Engineer: The target is a tail fiber assembly protein from Enterobacteriaceae, possibly just one domain of it: MFKDGAVIKRIYTADEQQQQAESQKAALLSEAESVIQPLERAVRLNMATDEERSRLEAWERYSVLVSRVDPGKS

The starting binder is a nanobody: QLQLVESGGGLVQAGGSMRLSCAASGTEIIFEMGWHRQAPGKQRELVAKIEVDRTYYDDSVKGRFTISRDNTKNTVYLQMNSLKVEDTAVYYCAAKLLPDRGPDYWGQGTQVTVSS

A model of the two together, with the target as the first chain:
């Protein structure tokens, strides 16, 4: 079955590409915060497992990474 | 949504060098990129990975292989020096979008063959 006789490409403007990147960044920061907040509580209350402490560190590093991304530079 | 394309593989004599490239296409932010390899009859194994500013290497390649990342091109490189016949494998690029999961995306692989 031949399915690729024509390629339809959506052309995004520079503004649309930046808006997509900004939206992705905001969503990732929001997700990171939702994971981080309960883990921070567990650590602060000395209720966290070793796995939860490691997970918190990884998500905190990820959040810093994402926060430093400049959406205008793709 | 994310595609990984490896390049740079081929045939090289033992003791030689080779550089692999993996270009990531797409708009997604990538937490970690890395290289795995699979020799005939063996399981795929991690070779090297880079997470932001941290790198990790399998003991078998430390001192010989260097992973690096060009964020302006969303490309990761594996410089392989002092190659051994044991390094012969298909090398796969992998990308991990979030800390909690294993790699989400894999390239199709590139063959590296080291002849004696």

How does it sit on the target?

Analyst: All structures and binding changes here come from a computational model that assesses predicted interfaces, not from measurement. Numbering is sequential along each chain, not an antibody scheme.

The nanobody covers a mostly helical surface. In CDR1, Ile29 rests on target Leu28, Val66 and Val69, and Phe31 on target Tyr62. In CDR2, Val52 meets target Leu65, while Asp53 and Arg54 form salt bridges with target Arg61 and Glu57, respectively. In CDR3, Leu98 and Pro99 lie against target Trp59 and Tyr62, and Asp100 pairs with target Arg55. This design is the reference until a mutant outperforms it and takes over.

Engineer: Binder Asp100 packs against target Arg55 and Trp59, with a salt bridge to the first and a hydrogen bond to the second. What does Asp100Thr do?

Analyst: It is disfavored by the calculation, and no reliable pose emerges. Threonine can hydrogen-bond but has no charge, so losing the pairing with target Arg55 is the likely cost.

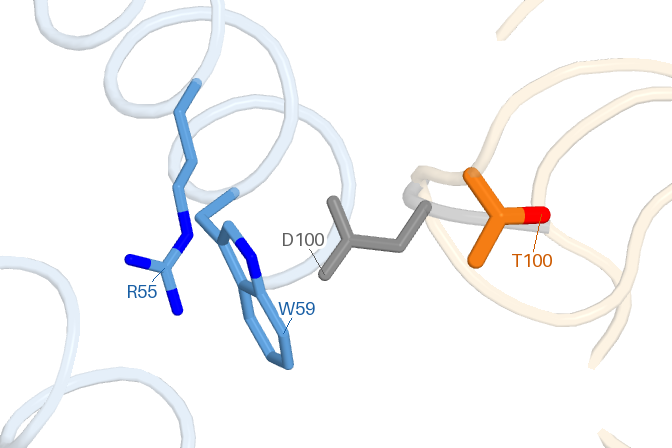
Asp100Thr near target Arg55 and Trp59, with the old side chain gray, the new one orange and target residues blue. Here and below, any dashes link polar atoms that lie close in one sampled model; the text goes by what most predictions agree on, which may be fewer bonds.

Engineer: Binder Arg54 bridges to target Glu57 but also lies against the like-charged target Arg61. How does Arg54Leu fare?

Analyst: Predicted binding is essentially unchanged, so the reference stays. Leucine only grazes target Arg61. Losing an attraction and relieving a repulsion may roughly cancel.

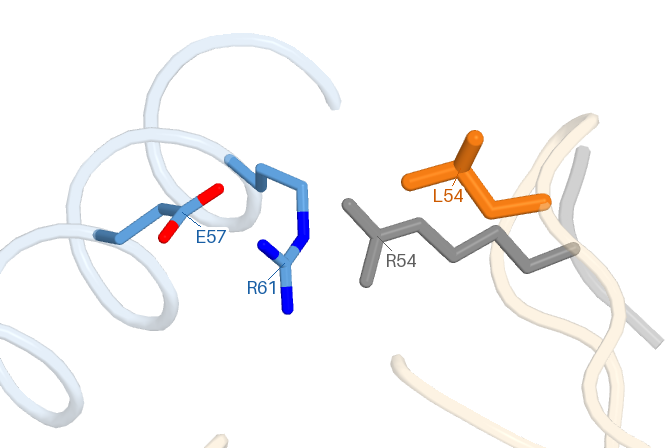
Arg54Leu beside target Glu57 and Arg61.

Engineer: What about Pro99Tyr, where the binder's proline nestles against target Ala58, Trp59 and Tyr62?

Analyst: That mutant underperforms in silico and cannot be placed with confidence. Proline offers a compact ring to the aromatic side chains and restrains the loop. Tyrosine probably adds too much bulk while giving up that restraint.

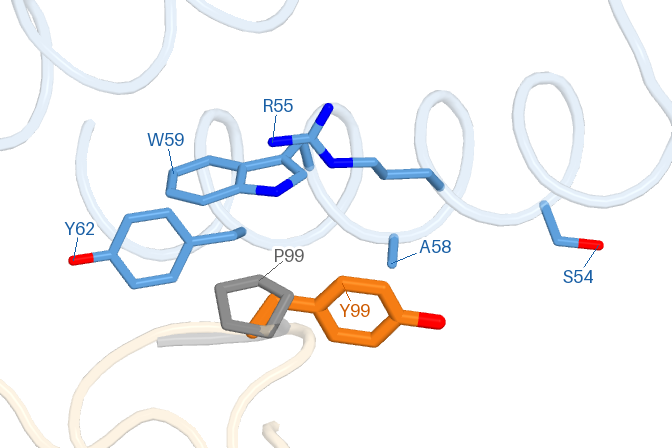
Pro99Tyr laid onto the reference pose, near target Ala58, Trp59 and Tyr62.

Engineer: And Arg54Ser, at the binder position that meets target Glu57 and Arg61?

Analyst: A predicted loss, with no dependable pose. Leucine also gives up the salt bridge yet is tolerated, so charge alone is an unlikely explanation. The position may need some hydrocarbon bulk, which arginine and leucine both supply.

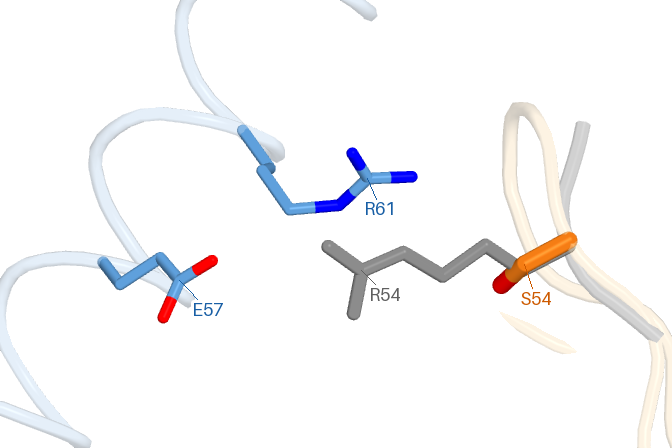
Arg54Ser overlaid on the reference pose, with target Glu57 and Arg61.

Engineer: Binder Ile29 sits on target Leu28, Val66 and Val69. What happens with Ile29Arg?

Analyst: The edit is predicted to destabilize the complex, and the binder's placement becomes uncertain. Those target side chains are nonpolar and presumably offer nothing to compensate for taking a charge out of water.

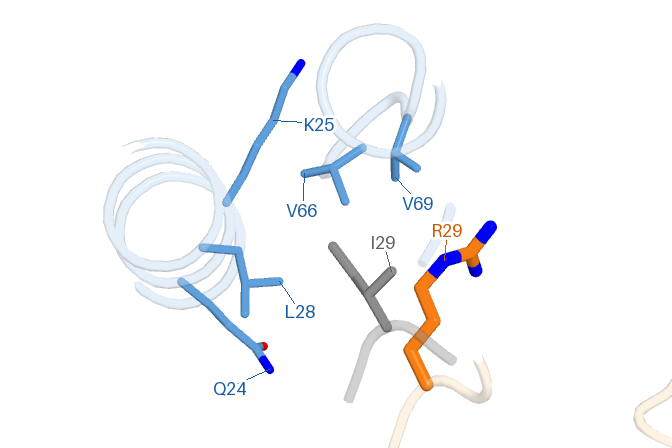
Ile29Arg among target Gln24, Lys25, Leu28, Val66 and Val69.

Engineer: Binder Leu97 only brushes target Tyr62. How does Leu97Ser come out?

Analyst: The calculation disfavors it and settles on no clear pose. So slight a contact doesn't explain the loss, though leucine may help support the shape of CDR3.

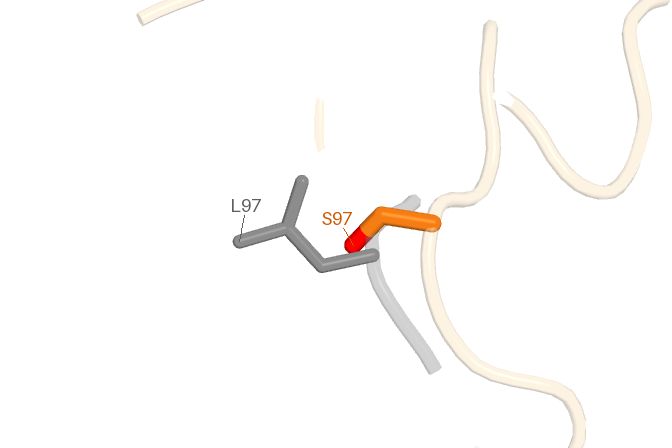
Leu97Ser, with no target residue close enough to draw.

Engineer: What does Ile29Met do, where isoleucine touches target Leu28, Val66 and Val69?

Analyst: The modelled interface deteriorates, leaving no trustworthy pose. Being nonpolar is apparently not enough here. Flexible methionine may fit the patch less well than the stiffer, branched isoleucine.

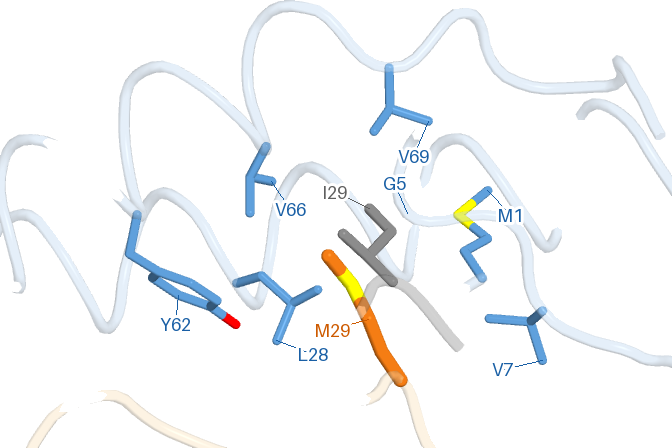
Ile29Met with target residues including Leu28, Tyr62, Val66 and Val69.

Engineer: Consider Ile29Tyr/Leu98Ile/Arg101Ser/Gly102Pro. Binder Ile29 covers that same nonpolar patch, Leu98 touches target Trp59 and Tyr62, and Arg101 and Gly102 make no lasting target contact. What is the result?

Analyst: This mutant outperforms in silico and becomes the reference, with all four edits carried forward. Tyr29 keeps target Leu28, Val66 and Val69 and extends to target Gln24 and Lys25. Ile98 retains leucine's partners, while Ser101 and Pro102 stay off the interface. Elsewhere, binder Glu28 now touches target Val69, and binder Arg54 stops packing against target Arg61.

The broader coverage by tyrosine's ring plausibly helps, and proline may stiffen CDR3, but this mutant cannot separate their contributions.

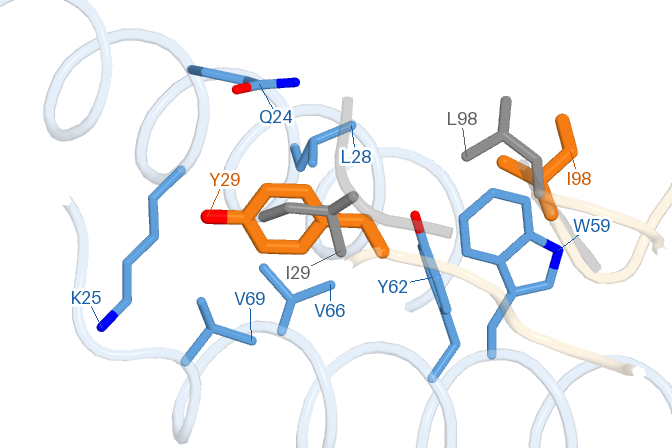
Ile29Tyr and Leu98Ile with target Gln24, Lys25, Leu28, Trp59, Tyr62, Val66 and Val69.

Engineer: How about Tyr29Trp/Asp53Asn/Pro99Ala/Asp100Glu? Binder Tyr29 covers that widened patch, Asp53 pairs with target Arg61, Pro99 meets target Ala58, Trp59 and Tyr62, and Asp100 engages target Arg55 and Trp59.

Analyst: It brings a large predicted loss, and the pose is unresolved. Asparagine removes a charge, glutamate lengthens a charged side chain, alanine loosens the loop and tryptophan adds bulk. Any of these could contribute.

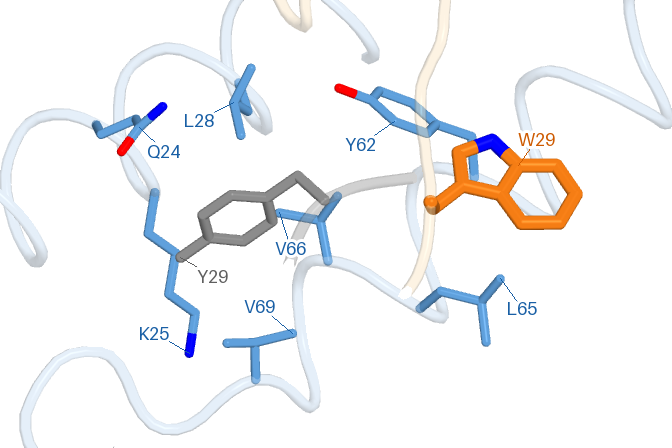
Tyr29Trp with target residues including Gln24, Lys25, Leu28 and Val66.

Engineer: And Glu28Tyr/Tyr29Val/Phe31Trp/Pro99Phe? Binder Glu28 touches target Val69 and hydrogen-bonds to target Ser74, Phe31 lies on target Ala58 and Tyr62, and Tyr29 and Pro99 sit as before.

Analyst: The combination is strongly disfavored by the calculation, with no reliable placement. Shrinking position 29 while enlarging the other three may spoil the match in shape, though no single edit can be blamed.

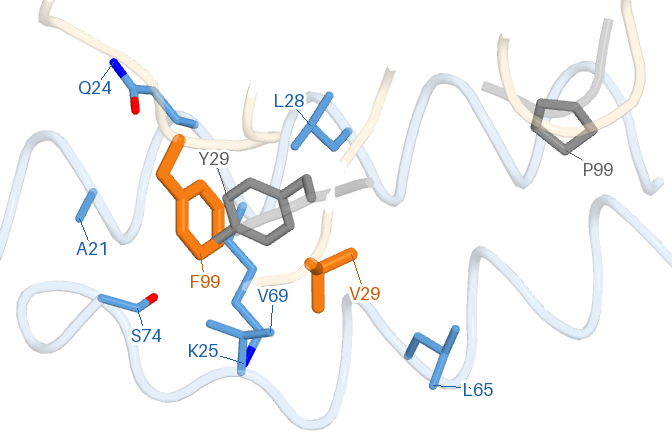
Tyr29Val and Pro99Phe, with target residues including Gln24, Lys25, Leu28 and Val69.

Engineer: Binder Pro103, in CDR3, has no consistent contact with the target. What comes of Pro103Ile?

Analyst: A predicted gain, so the edit joins the reference. Ile103 has no stable target contact either, but binder Glu28 now packs against target Ser74. The effect is probably indirect, perhaps through loop shape, and the contacts don't settle it.

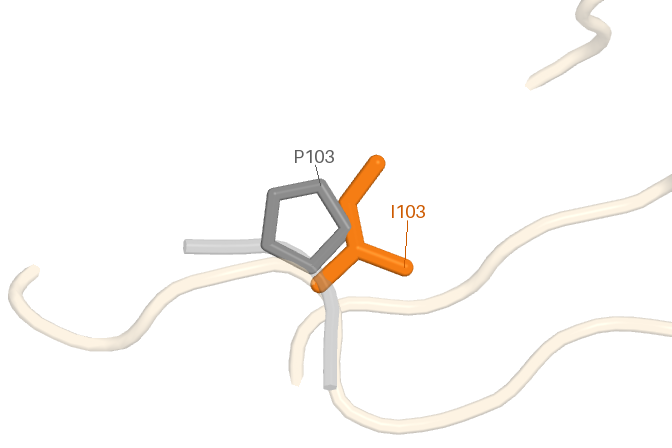
Pro103Ile, with no target residue within drawing distance.

Engineer: Binder Phe31 rests on target Ala58 and Tyr62. How does Phe31Tyr compare?

Analyst: It comes out about level in silico and isn't kept. Tyrosine touches the same residues, while binder Glu28 loses its packing against target Ser74. The shared ring seems to do the work, with the hydroxyl adding little.

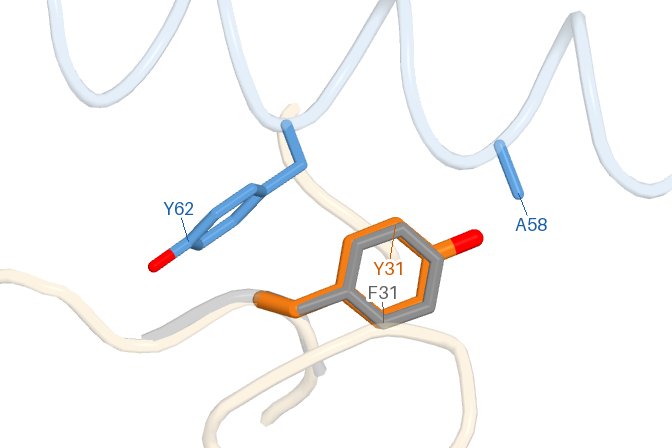
Phe31Tyr against target Ala58 and Tyr62.

Engineer: What about Asp100Leu, where the binder's aspartate bridges to target Arg55 and hydrogen-bonds to target Trp59?

Analyst: The modelled interface deteriorates sharply, and no convincing pose remains. Leucine resembles aspartate in shape but can make neither polar interaction. Together with the threonine result, this suggests that the carboxylate matters.

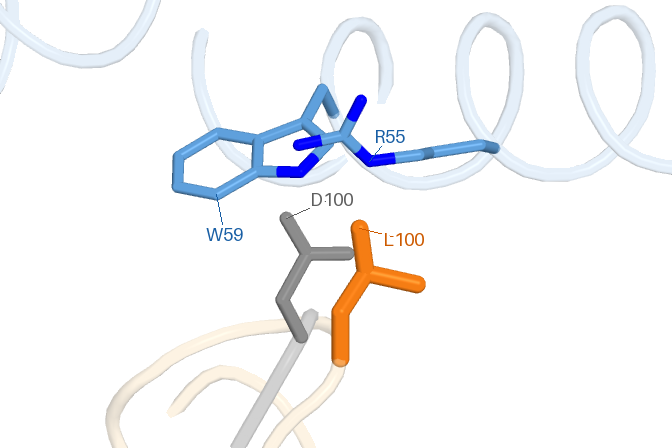
Asp100Leu laid onto the reference pose, beside target Arg55 and Trp59.

Engineer: Binder Tyr29 spans target Gln24, Lys25, Leu28, Val66 and Val69. What does Tyr29Thr do?

Analyst: It underperforms in silico. Threonine touches target Leu65 instead, and binder Glu28 no longer packs against target Ser74. The short side chain probably cannot cover the surface that the ring does.

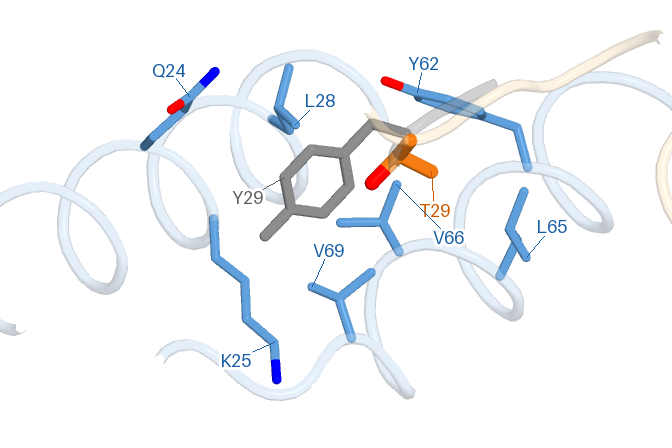
Tyr29Thr with target residues including Leu28, Leu65, Val66 and Val69.

Engineer: How does Pro99Gln fare, given proline's place against target Ala58, Trp59 and Tyr62?

Analyst: It is predicted to destabilize the complex greatly, and its pose is uncertain. A flexible, polar side chain likely suits this largely nonpolar spot poorly, and the backbone restraint is gone.

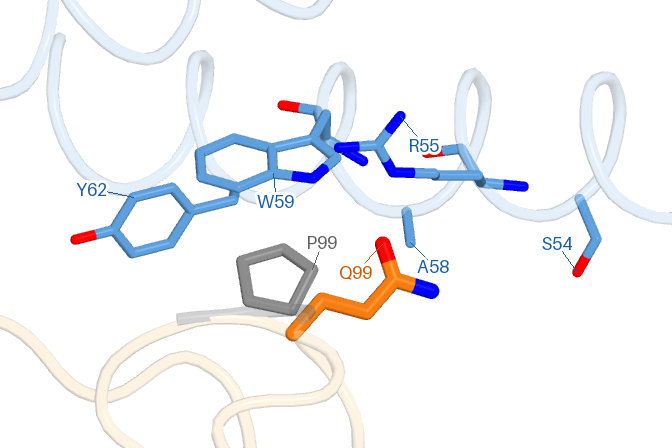
Pro99Gln overlaid on the reference pose, near target Arg55, Ala58, Trp59 and Tyr62.

Engineer: And Pro99Met, facing those same target residues?

Analyst: Here too the predicted loss is large, with no dependable pose. Aromatic, polar and nonpolar replacements all lose, which points to proline's compact shape and constrained backbone more than to hydrophobicity alone.

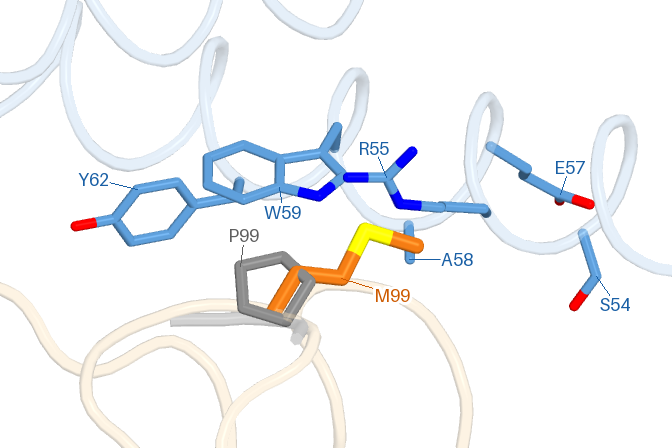
Pro99Met placed on the reference pose, near target Ala58, Trp59 and Tyr62.

Engineer: Binder Thr55, in CDR2, makes no persistent target contact. What happens with Thr55Pro?

Analyst: It is favored by the calculation and enters the reference. Pro55 also stays off the interface, and binder Glu28 loses its packing against target Ser74, so contacts don't explain the gain. Proline may steady the turn that carries binder Asp53 and Arg54.

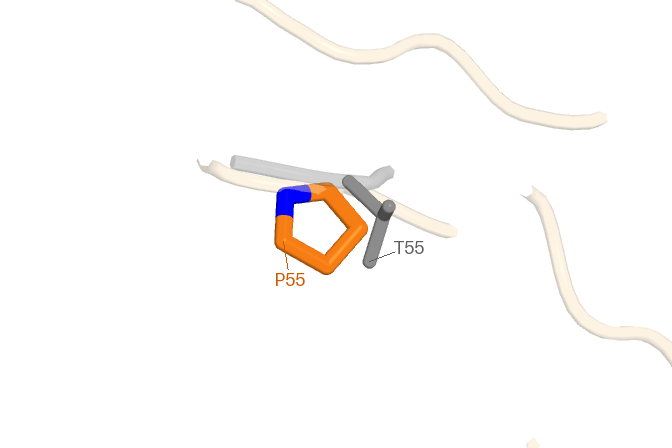
Thr55Pro, with no target residue near enough to show.

Engineer: What does Phe31Trp do, where the binder's phenyl ring meets target Ala58 and Tyr62?

Analyst: It underperforms in silico by a wide margin. Tryptophan keeps those partners and also reaches target Arg61, so touching more is no guarantee of a better fit. Since tyrosine is tolerated, the wider double ring may crowd the site or disturb that arginine's pairing with binder Asp53.

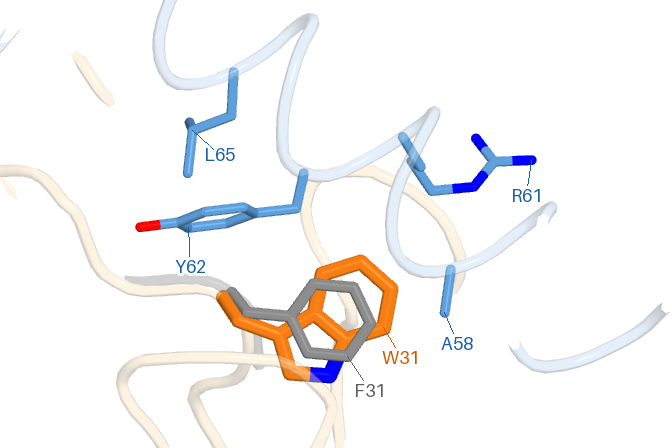
Phe31Trp with target Ala58, Arg61, Tyr62 and Leu65.

Engineer: How about Tyr29Ile, which restores the starting residue where tyrosine touches target Gln24, Lys25, Leu28, Val66 and Val69?

Analyst: The modelled interface deteriorates. Isoleucine touches target Leu65, Val66 and Val69 but misses Gln24, Lys25 and Leu28, and binder Glu28 loses target Val69. This isolates position 29: in the current reference, tyrosine itself contributes, probably through its reach.

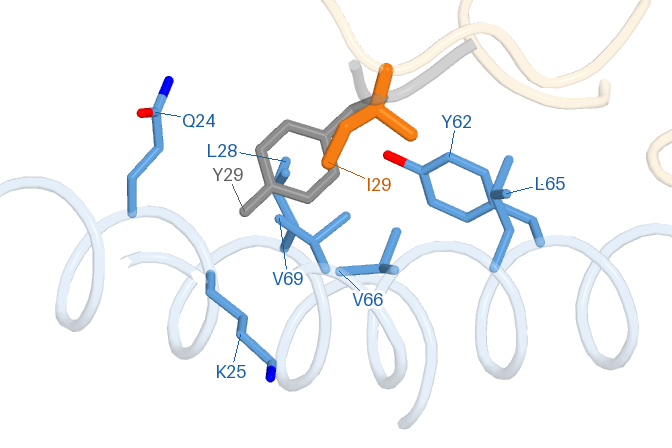
Tyr29Ile with target residues including Gln24, Lys25, Leu28, Leu65, Val66 and Val69.

Engineer: Which design is best overall?

Analyst: The one carrying Ile29Tyr/Thr55Pro/Leu98Ile/Arg101Ser/Gly102Pro/Pro103Ile. It far outperforms the starting design in silico, and its interface is predicted with confidence.

Its sequence is: QLQLVESGGGLVQAGGSMRLSCAASGTEYIFEMGWHRQAPGKQRELVAKIEVDRPYYDDSVKGRFTISRDNTKNTVYLQMNSLKVEDTAVYYCAAKLIPDSPIDYWGQGTQVTVSS

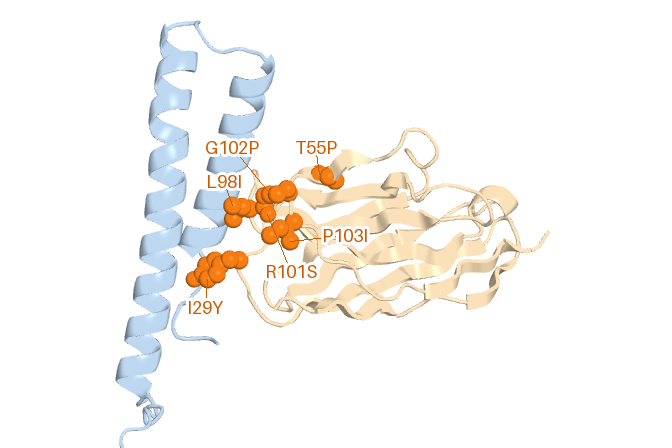
The whole final complex, with the target pale blue, the binder pale orange and side chains that differ from the start as orange spheres.

Engineer: What does this target want from a binder?

Analyst: In CDR1, the predictions favor tyrosine at 29, reaching from target Val66 and Val69 across to Leu28, Gln24 and Lys25, and a single aromatic ring at 31 against target Ala58 and Tyr62. In CDR3, they favor proline at 99 against target Trp59 and Tyr62, with a branched nonpolar neighbor at 98, and aspartate at 100 for target Arg55 and Trp59.

In CDR2, the best design keeps Val52 against target Arg61 and Leu65, and Asp53 paired with that arginine, though neither is edited alone. Binder position 54 accepts arginine or leucine. Away from the interface, binder Pro55 and Ile103 each bring a predicted gain, possibly by shaping the loops.

The calculation argues against replacing binder Pro99, removing the charge at 100, or putting tryptophan at 31, serine at 54 or 97, or a short, flexible or positively charged side chain at 29.